# Nanobody substitutions against a Trm112 family protein

The target was a Trm112 family protein from Chromatiales: MIDRKLVEILRCPVTRQAVTVAPKDRLRELNAAIDAGELCHPDGRKVEAPLETALVTSDGSRIYPVRDGIPIMLADEAIVAAPETAQDA

The starting nanobody, numbered sequentially along its chain: QVQLQESGGGLVQAGGSLRLSCVASGRTVTLDLVVWFRQAPGKERKFVAAILDGRSGEAESVKGRFTISRDNAKNTVHLQMNSLKPEDTAVYYCHSLVPSDSSPYWGKGTQVTVSS

Computed backbone of the complex, before any changes:
Amino acid sequence: MIDRKLVEILRCPVTRQAVTVAPKDRLRELNAAIDAGELCHPDGRKVEAPLETALVTSDGSRIYPVRDGIPIMLADEAIVAAPETAQDA
Amino acid sequence: QVQLQESGGGLVQAGGSLRLSCVASGRTVTLDLVVWFRQAPGKERKFVAAILDGRSGEAESVKGRFTISRDNAKNTVHLQMNSLKPEDTAVYYCHSLVPSDSSPYWGKGTQVTVSS
């Protein structure tokens, strides 16, 4: 489980939004969307595994996995609804 | 290439202090998120402290005893560890992301041993 103090420090590497730990209901919805193929990484790669823990940006647009208590705060490892271009602004 | 190197570990009596450093070397780069983790033998790696921009924080178990800080002139992050306890014994790792590389970096770790 990720430490709450660490979550308070984290920011989205792309948008600089704050992140929160996805609640159980939200995590269930995310995993269902992953199973249905409705989520991808920004480059269009398929999300390969269900999430045990996830961080969600304040606007809900980007999700970052946590693995073994380590937040994977990398732009290309985000989970999004649709692929993005390098200059998607 | 950016490389992280931890230093400042060692053996110290309970109640003592140590100051760990995490230095980024290679090409000139400003570290973004820097996180200290620690891992005791046979235990999971645990969060200790993090710094991002002007924001910093420490795990509850070390709050008030450990302080993370950054020296951008030296491209260095420090972990000041006061009032050390035997349960702080672990290998301490720094972890960082370099946004331009989209890559995680880890140091090799520095051993901290606190004797009673």

Every structure and binding outcome here was a prediction, with no measured affinity behind it.

## CDR2 and CDR3

The first candidate, L52G with S103R, was predicted to be harmless. The binder's L52, in CDR2, had packed against target I9, L10 and R11, and glycine gave that up. In CDR3, arginine lost the serine's faint touch on target L74. The contacts didn't explain why this cost so little, and the starting nanobody remained the working design.

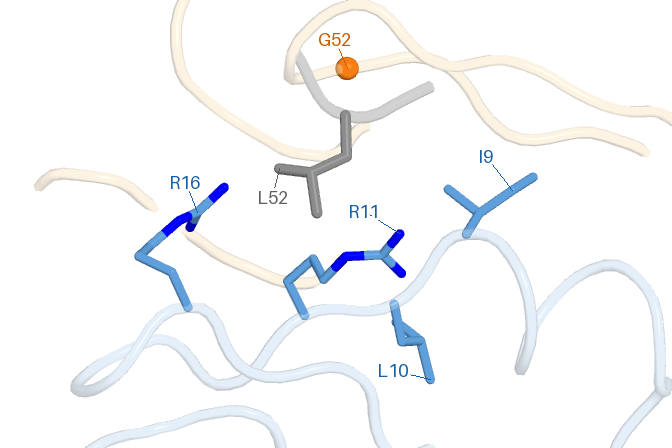
L52G beside target I9, L10, R11 and R16, with the old side chain gray, the new one orange and target residues blue. Dashes in these pictures mark polar contacts in a single prediction; the text goes by what most predictions agree on, which may be fewer bonds.

Next came A59W with S102E, a pair predicted to be very harmful. In CDR2, A59 had just reached target D3, while S102 in CDR3 had grazed target L74 and D76. The variant could not be placed reliably on the target, so there were no new contacts to interpret. Tryptophan may have been too bulky, but neither substitution was isolated.

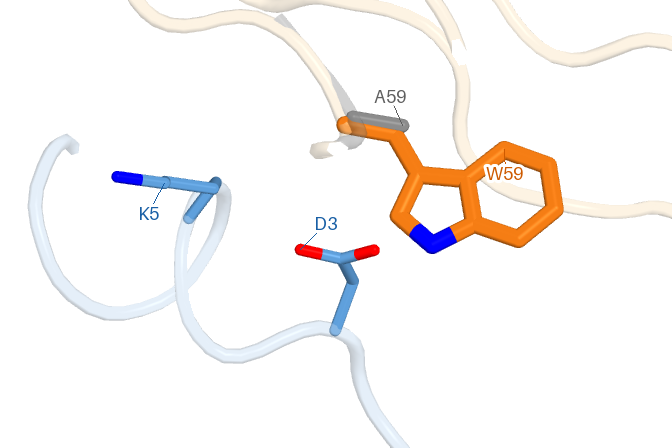
A59W near target D3 and K5, with the variant laid onto the earlier design's pose.

## CDR3 and the target's P71 to D76 stretch

With L97Q and S103R, the nanobody was expected to be a stronger binder. Its L97 had rested against target M73 and L74. Glutamine kept that packing, extended it to target I72, and hydrogen-bonded to the backbone of P71 and M73. An amide suits the exposed backbone of a loop, so that was a plausible source of the gain, although R103, still only skimming target L74, could have contributed. Both entered the working design.

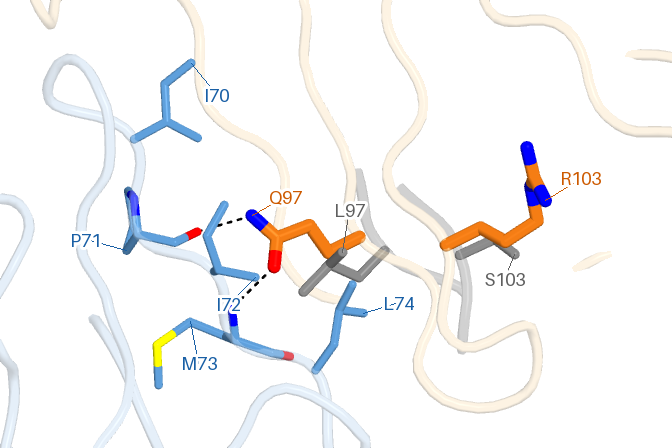
L97Q and S103R beside target I70 through L74.

Adding S102E and P104E was predicted to be helpful. Where the binder's S102 had made only slight contact, glutamate packed against target A75 and D76 and hydrogen-bonded to their backbone. Backbone NH groups are good partners for a carboxylate, which perhaps outweighed the nearby negative charge of D76. Position 104 went from brushing target L74 to brushing I70 and I72 as well. Both were kept, and since E102 was accommodated here, W59 looked the likelier cause of the earlier loss.

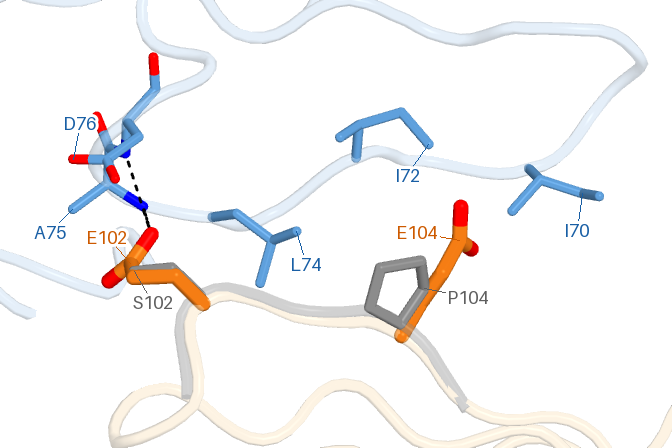
S102E and P104E with target I70, I72, L74, A75 and D76.

V98E, also in CDR3, was predicted to be harmless. Valine and glutamate alike only grazed target L74, suggesting that this side chain had little role in the interface. It was not adopted.

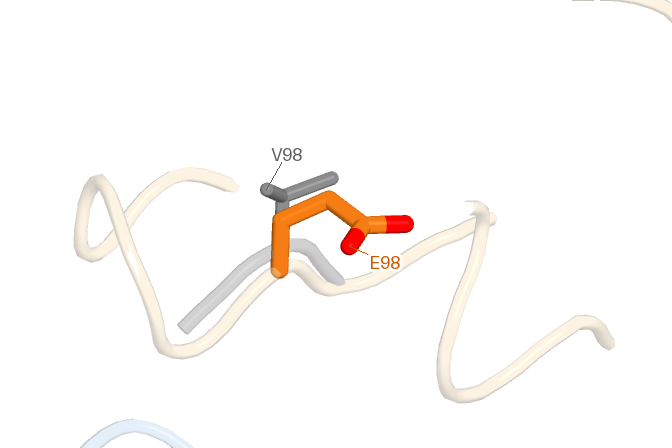
V98E, with no target residue close enough to be drawn.

## Around the target's I9 and P13

Back in CDR2, S56T left predicted binding essentially unchanged. Serine had sat at the fringe of target I9, and threonine's extra methyl group made no more of that contact. The working design kept serine.

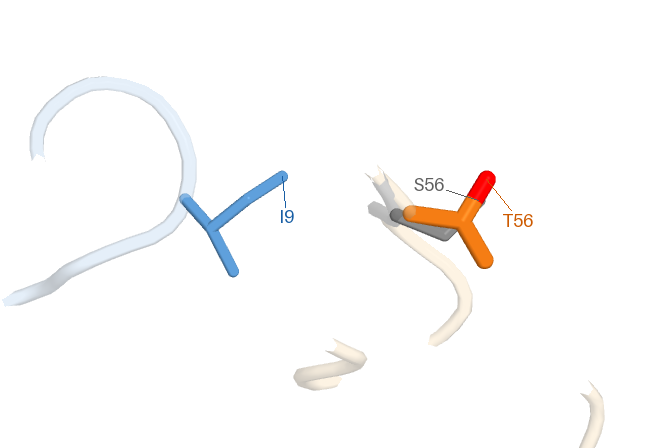
S56T near target I9.

The candidate carrying P99I was expected to be a stronger binder. This CDR3 proline had made no consistent contact, whereas isoleucine packed against target P13. A branched hydrocarbon suits a proline's nonpolar ring, though removing the binder's own proline may also have relaxed its loop. As a lone substitution, P99I could take the credit, and it was carried forward.

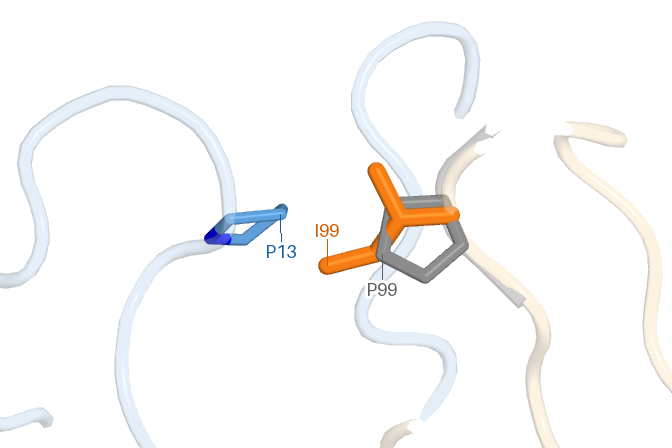
P99I beside target P13.

## CDR3 and the target backbone

Together, Q97I and E102S were predicted to be harmful. Isoleucine packed against target M73 and L74 but could not make glutamine's hydrogen bonds. Serine gave up the bonds to target A75 and D76, retaining only light contact with L74 and D76. The binder's V35 gained packing on target L6, evidently too little to compensate. The result supported a role for the backbone bonds without separating the two positions, and Q97 and E102 stayed.

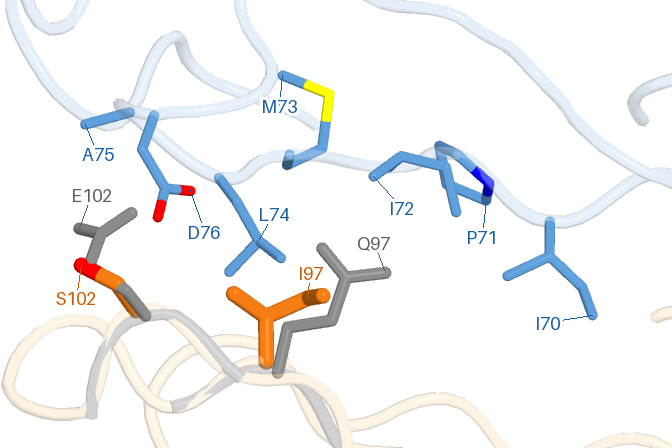
Q97I and E102S along target I70 through D76.

## CDR2 and the target's first helix

A weaker binder was expected from A50S with L52G. Serine at binder position 50 packed against target I9, where alanine had only brushed L6 and I9. Glycine, however, reduced L52's packing across target I9, L10 and R11 to a slight touch on I9. That loss was a plausible cause, but L52G had been tolerated in the first candidate, so its partner substitution or the changed CDR3 may have mattered. The pair was dropped.

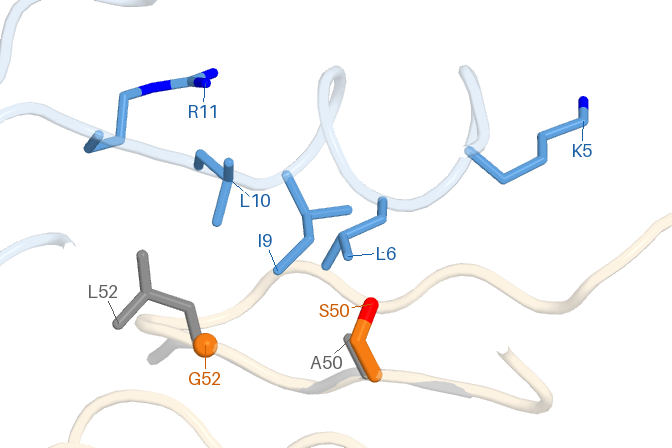
L52G and A50S near target K5, L6, I9, L10 and R11.

R55Y was predicted to be harmless. The binder's R55 had packed against target R11 despite their shared positive charge. Tyrosine kept the packing and removed the charge clash without any clear benefit, suggesting that repulsion here cost little. Arginine stayed.

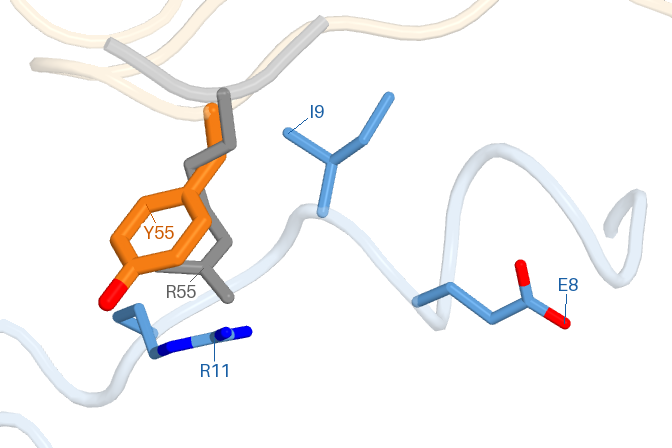
R55Y beside target E8, I9 and R11.

For A50W with R55W, the prediction was a much weaker binder. In place of the small alanine, W50 pressed against target D3, K5, L6 and I9 and hydrogen-bonded to D3, while position 55 moved from target R11 to I9. The whole pose shifted. Binder S56 gained a backbone hydrogen bond with target K5, and binder E104 a salt bridge with target R67. But the binder's L33 and L52 lost their packing on target L10, as did its F47 on target L6. The large rings had probably displaced a better fit, and neither was kept.

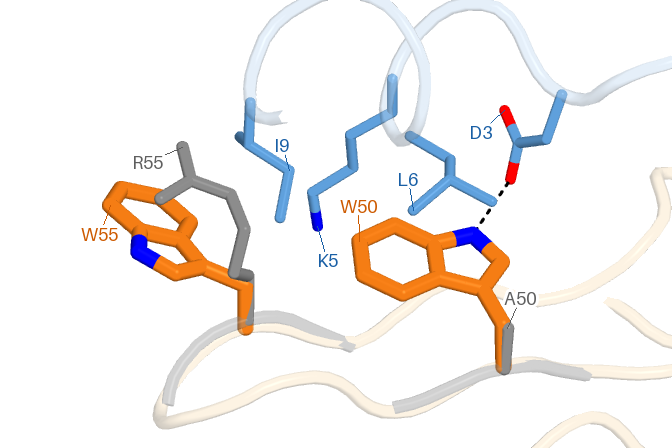
A50W and R55W near target D3, K5, L6 and I9, with the old binder laid onto the new pose.

Pairing R55W with S56R was also predicted to be harmful, though less severely. Tryptophan packed against target I9 as well as R11, and arginine, like the serine before it, merely skimmed I9. The contacts offered no clear reason for the decline, and the pair was set aside.

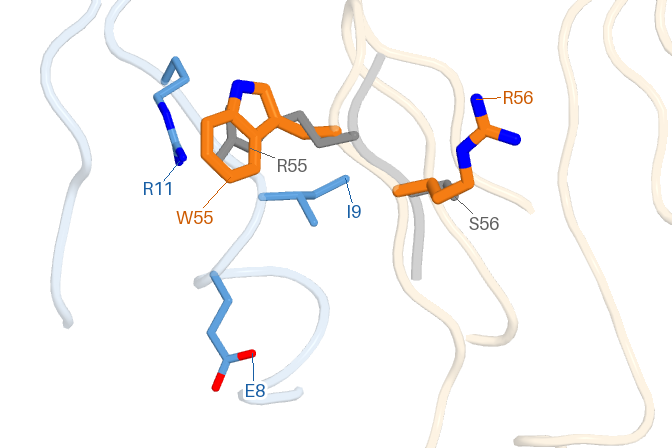
R55W and S56R near target E8, I9 and R11.

R55K with A59P made no clear difference to predicted binding. Lysine kept a positive charge near target R11 but lost arginine's packing. Proline lightly touched target K5 as well as the D3 that alanine had reached. Both positions seemed to have some latitude, and the working design stood.

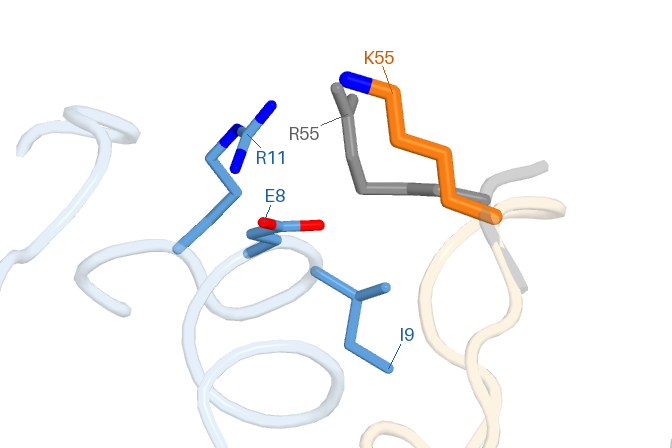
R55K beside target E8, I9 and R11.

The combination of V35L in CDR1 and I51P in CDR2 was predicted to be very harmful. Leucine turned a slight contact with target L6 into packing on L6 and P71, and binder L33 gained packing on target M73. Proline lost isoleucine's light touch on target I9, while the binder's L52 and R55 both stopped packing on target R11. Proline restricts the backbone and lacks an NH donor, so it may have distorted CDR2, although crowding by leucine could not be excluded. Both were rejected.

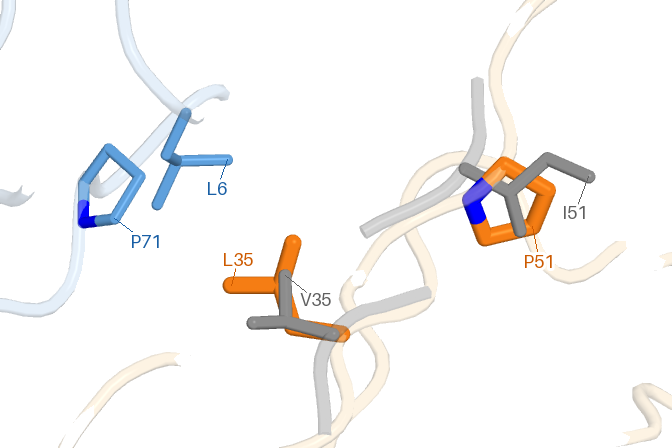
V35L and I51P with target L6 and P71.

## Around the target's R11 and D76

S56I with E102R was predicted to be harmless overall. Isoleucine only grazed target I9, as serine had. Arginine traded glutamate's backbone hydrogen bonds for a salt bridge with target D76 and still packed against it, while binder L52 lost its packing on target R11. Position 102 therefore seemed able to engage this site with either charge. The working design was unchanged.

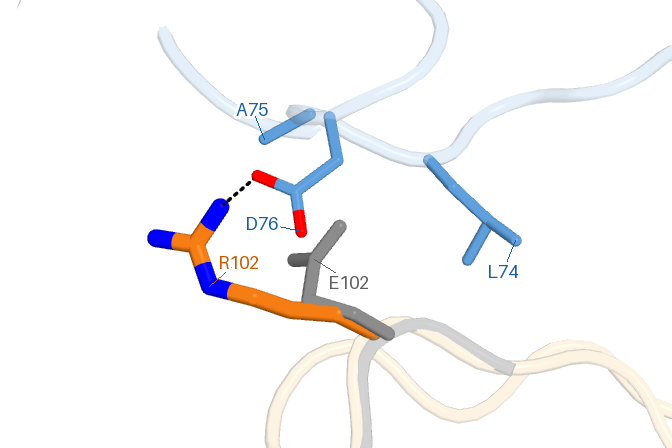
E102R beside target L74, A75 and D76.

The candidate with L52K and S56H was expected to bind more weakly. Leucine's packing across target I9, L10 and R11 dwindled to slight contacts with I9 and R11, and histidine stayed at the edge of I9. Lysine's charge seemed a poor match for hydrophobic residues next to an arginine, though it was not tested alone. Neither substitution was adopted.

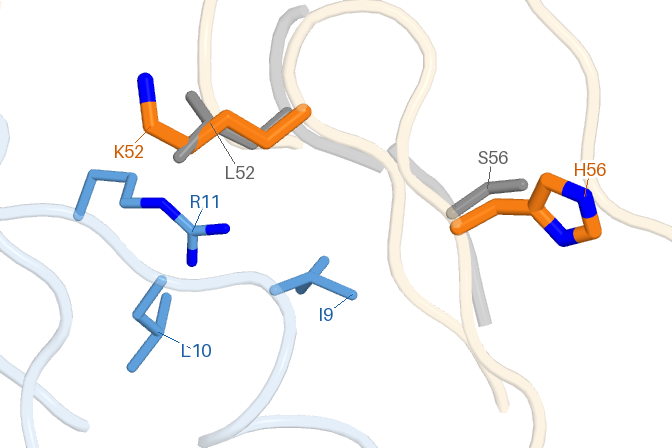
L52K and S56H near target I9, L10 and R11.

Combining R55Y with R103I was predicted to be harmful. Tyrosine again took over arginine's packing on target R11, position 103 only brushed target L74 before and after, and binder L52 lost its packing on target I9. Because R55Y alone had been harmless, suspicion fell on R103I or the combination, though the contacts at 103 didn't show why. The working design kept both arginines.

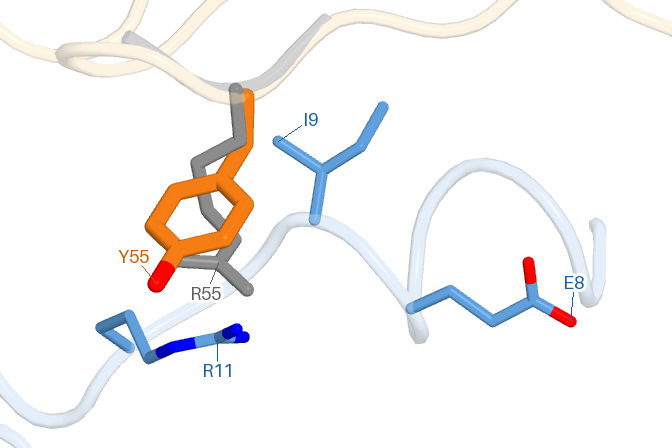
R55Y near target E8, I9 and R11.

## The whole interface

The best design carried L97Q, P99I, S102E, S103R and P104E, all in CDR3. It had a confidently modelled interface and was expected to be a much stronger binder than the starting nanobody.

Its sequence was: QVQLQESGGGLVQAGGSLRLSCVASGRTVTLDLVVWFRQAPGKERKFVAAILDGRSGEAESVKGRFTISRDNAKNTVHLQMNSLKPEDTAVYYCHSQVISDEREYWGKGTQVTVSS

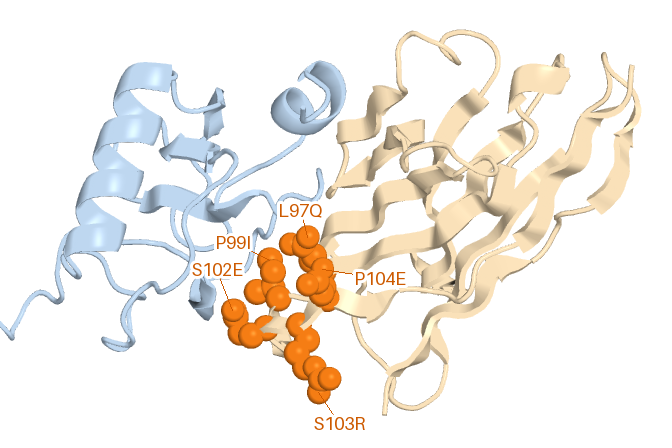
The final complex, with the target pale blue, the binder pale orange and side chains that differ from the start as orange spheres.

So what did this target want? The predictions favored a largely hydrophobic and aromatic base: binder L33 on target L10, F47 on target D3, K5 and L6, and L52 across target I9 to R11, with the binder's F37, H95 and W106 around target I70.

In CDR3, they favored a branched hydrophobic side chain at 99 for target P13, and glutamine at 97 for the backbone of target P71 and M73. Position 102 suited a long charged side chain, either glutamate for the backbone of target A75 and D76 or arginine for D76's carboxylate. R103 appeared worth keeping despite its slight contact, while binder positions 55, 56 and 98 tolerated some changes without gain.

The predictions argued against tryptophan at binder positions 50, 55 and 59, proline at 51 with leucine at 35, and lysine or, less consistently, glycine at 52, though all of these were tested only in pairs. Overall, they favored preserving CDR2's fit against the target's first helix and letting CDR3 reach the target's P13 and the backbone between P71 and D76.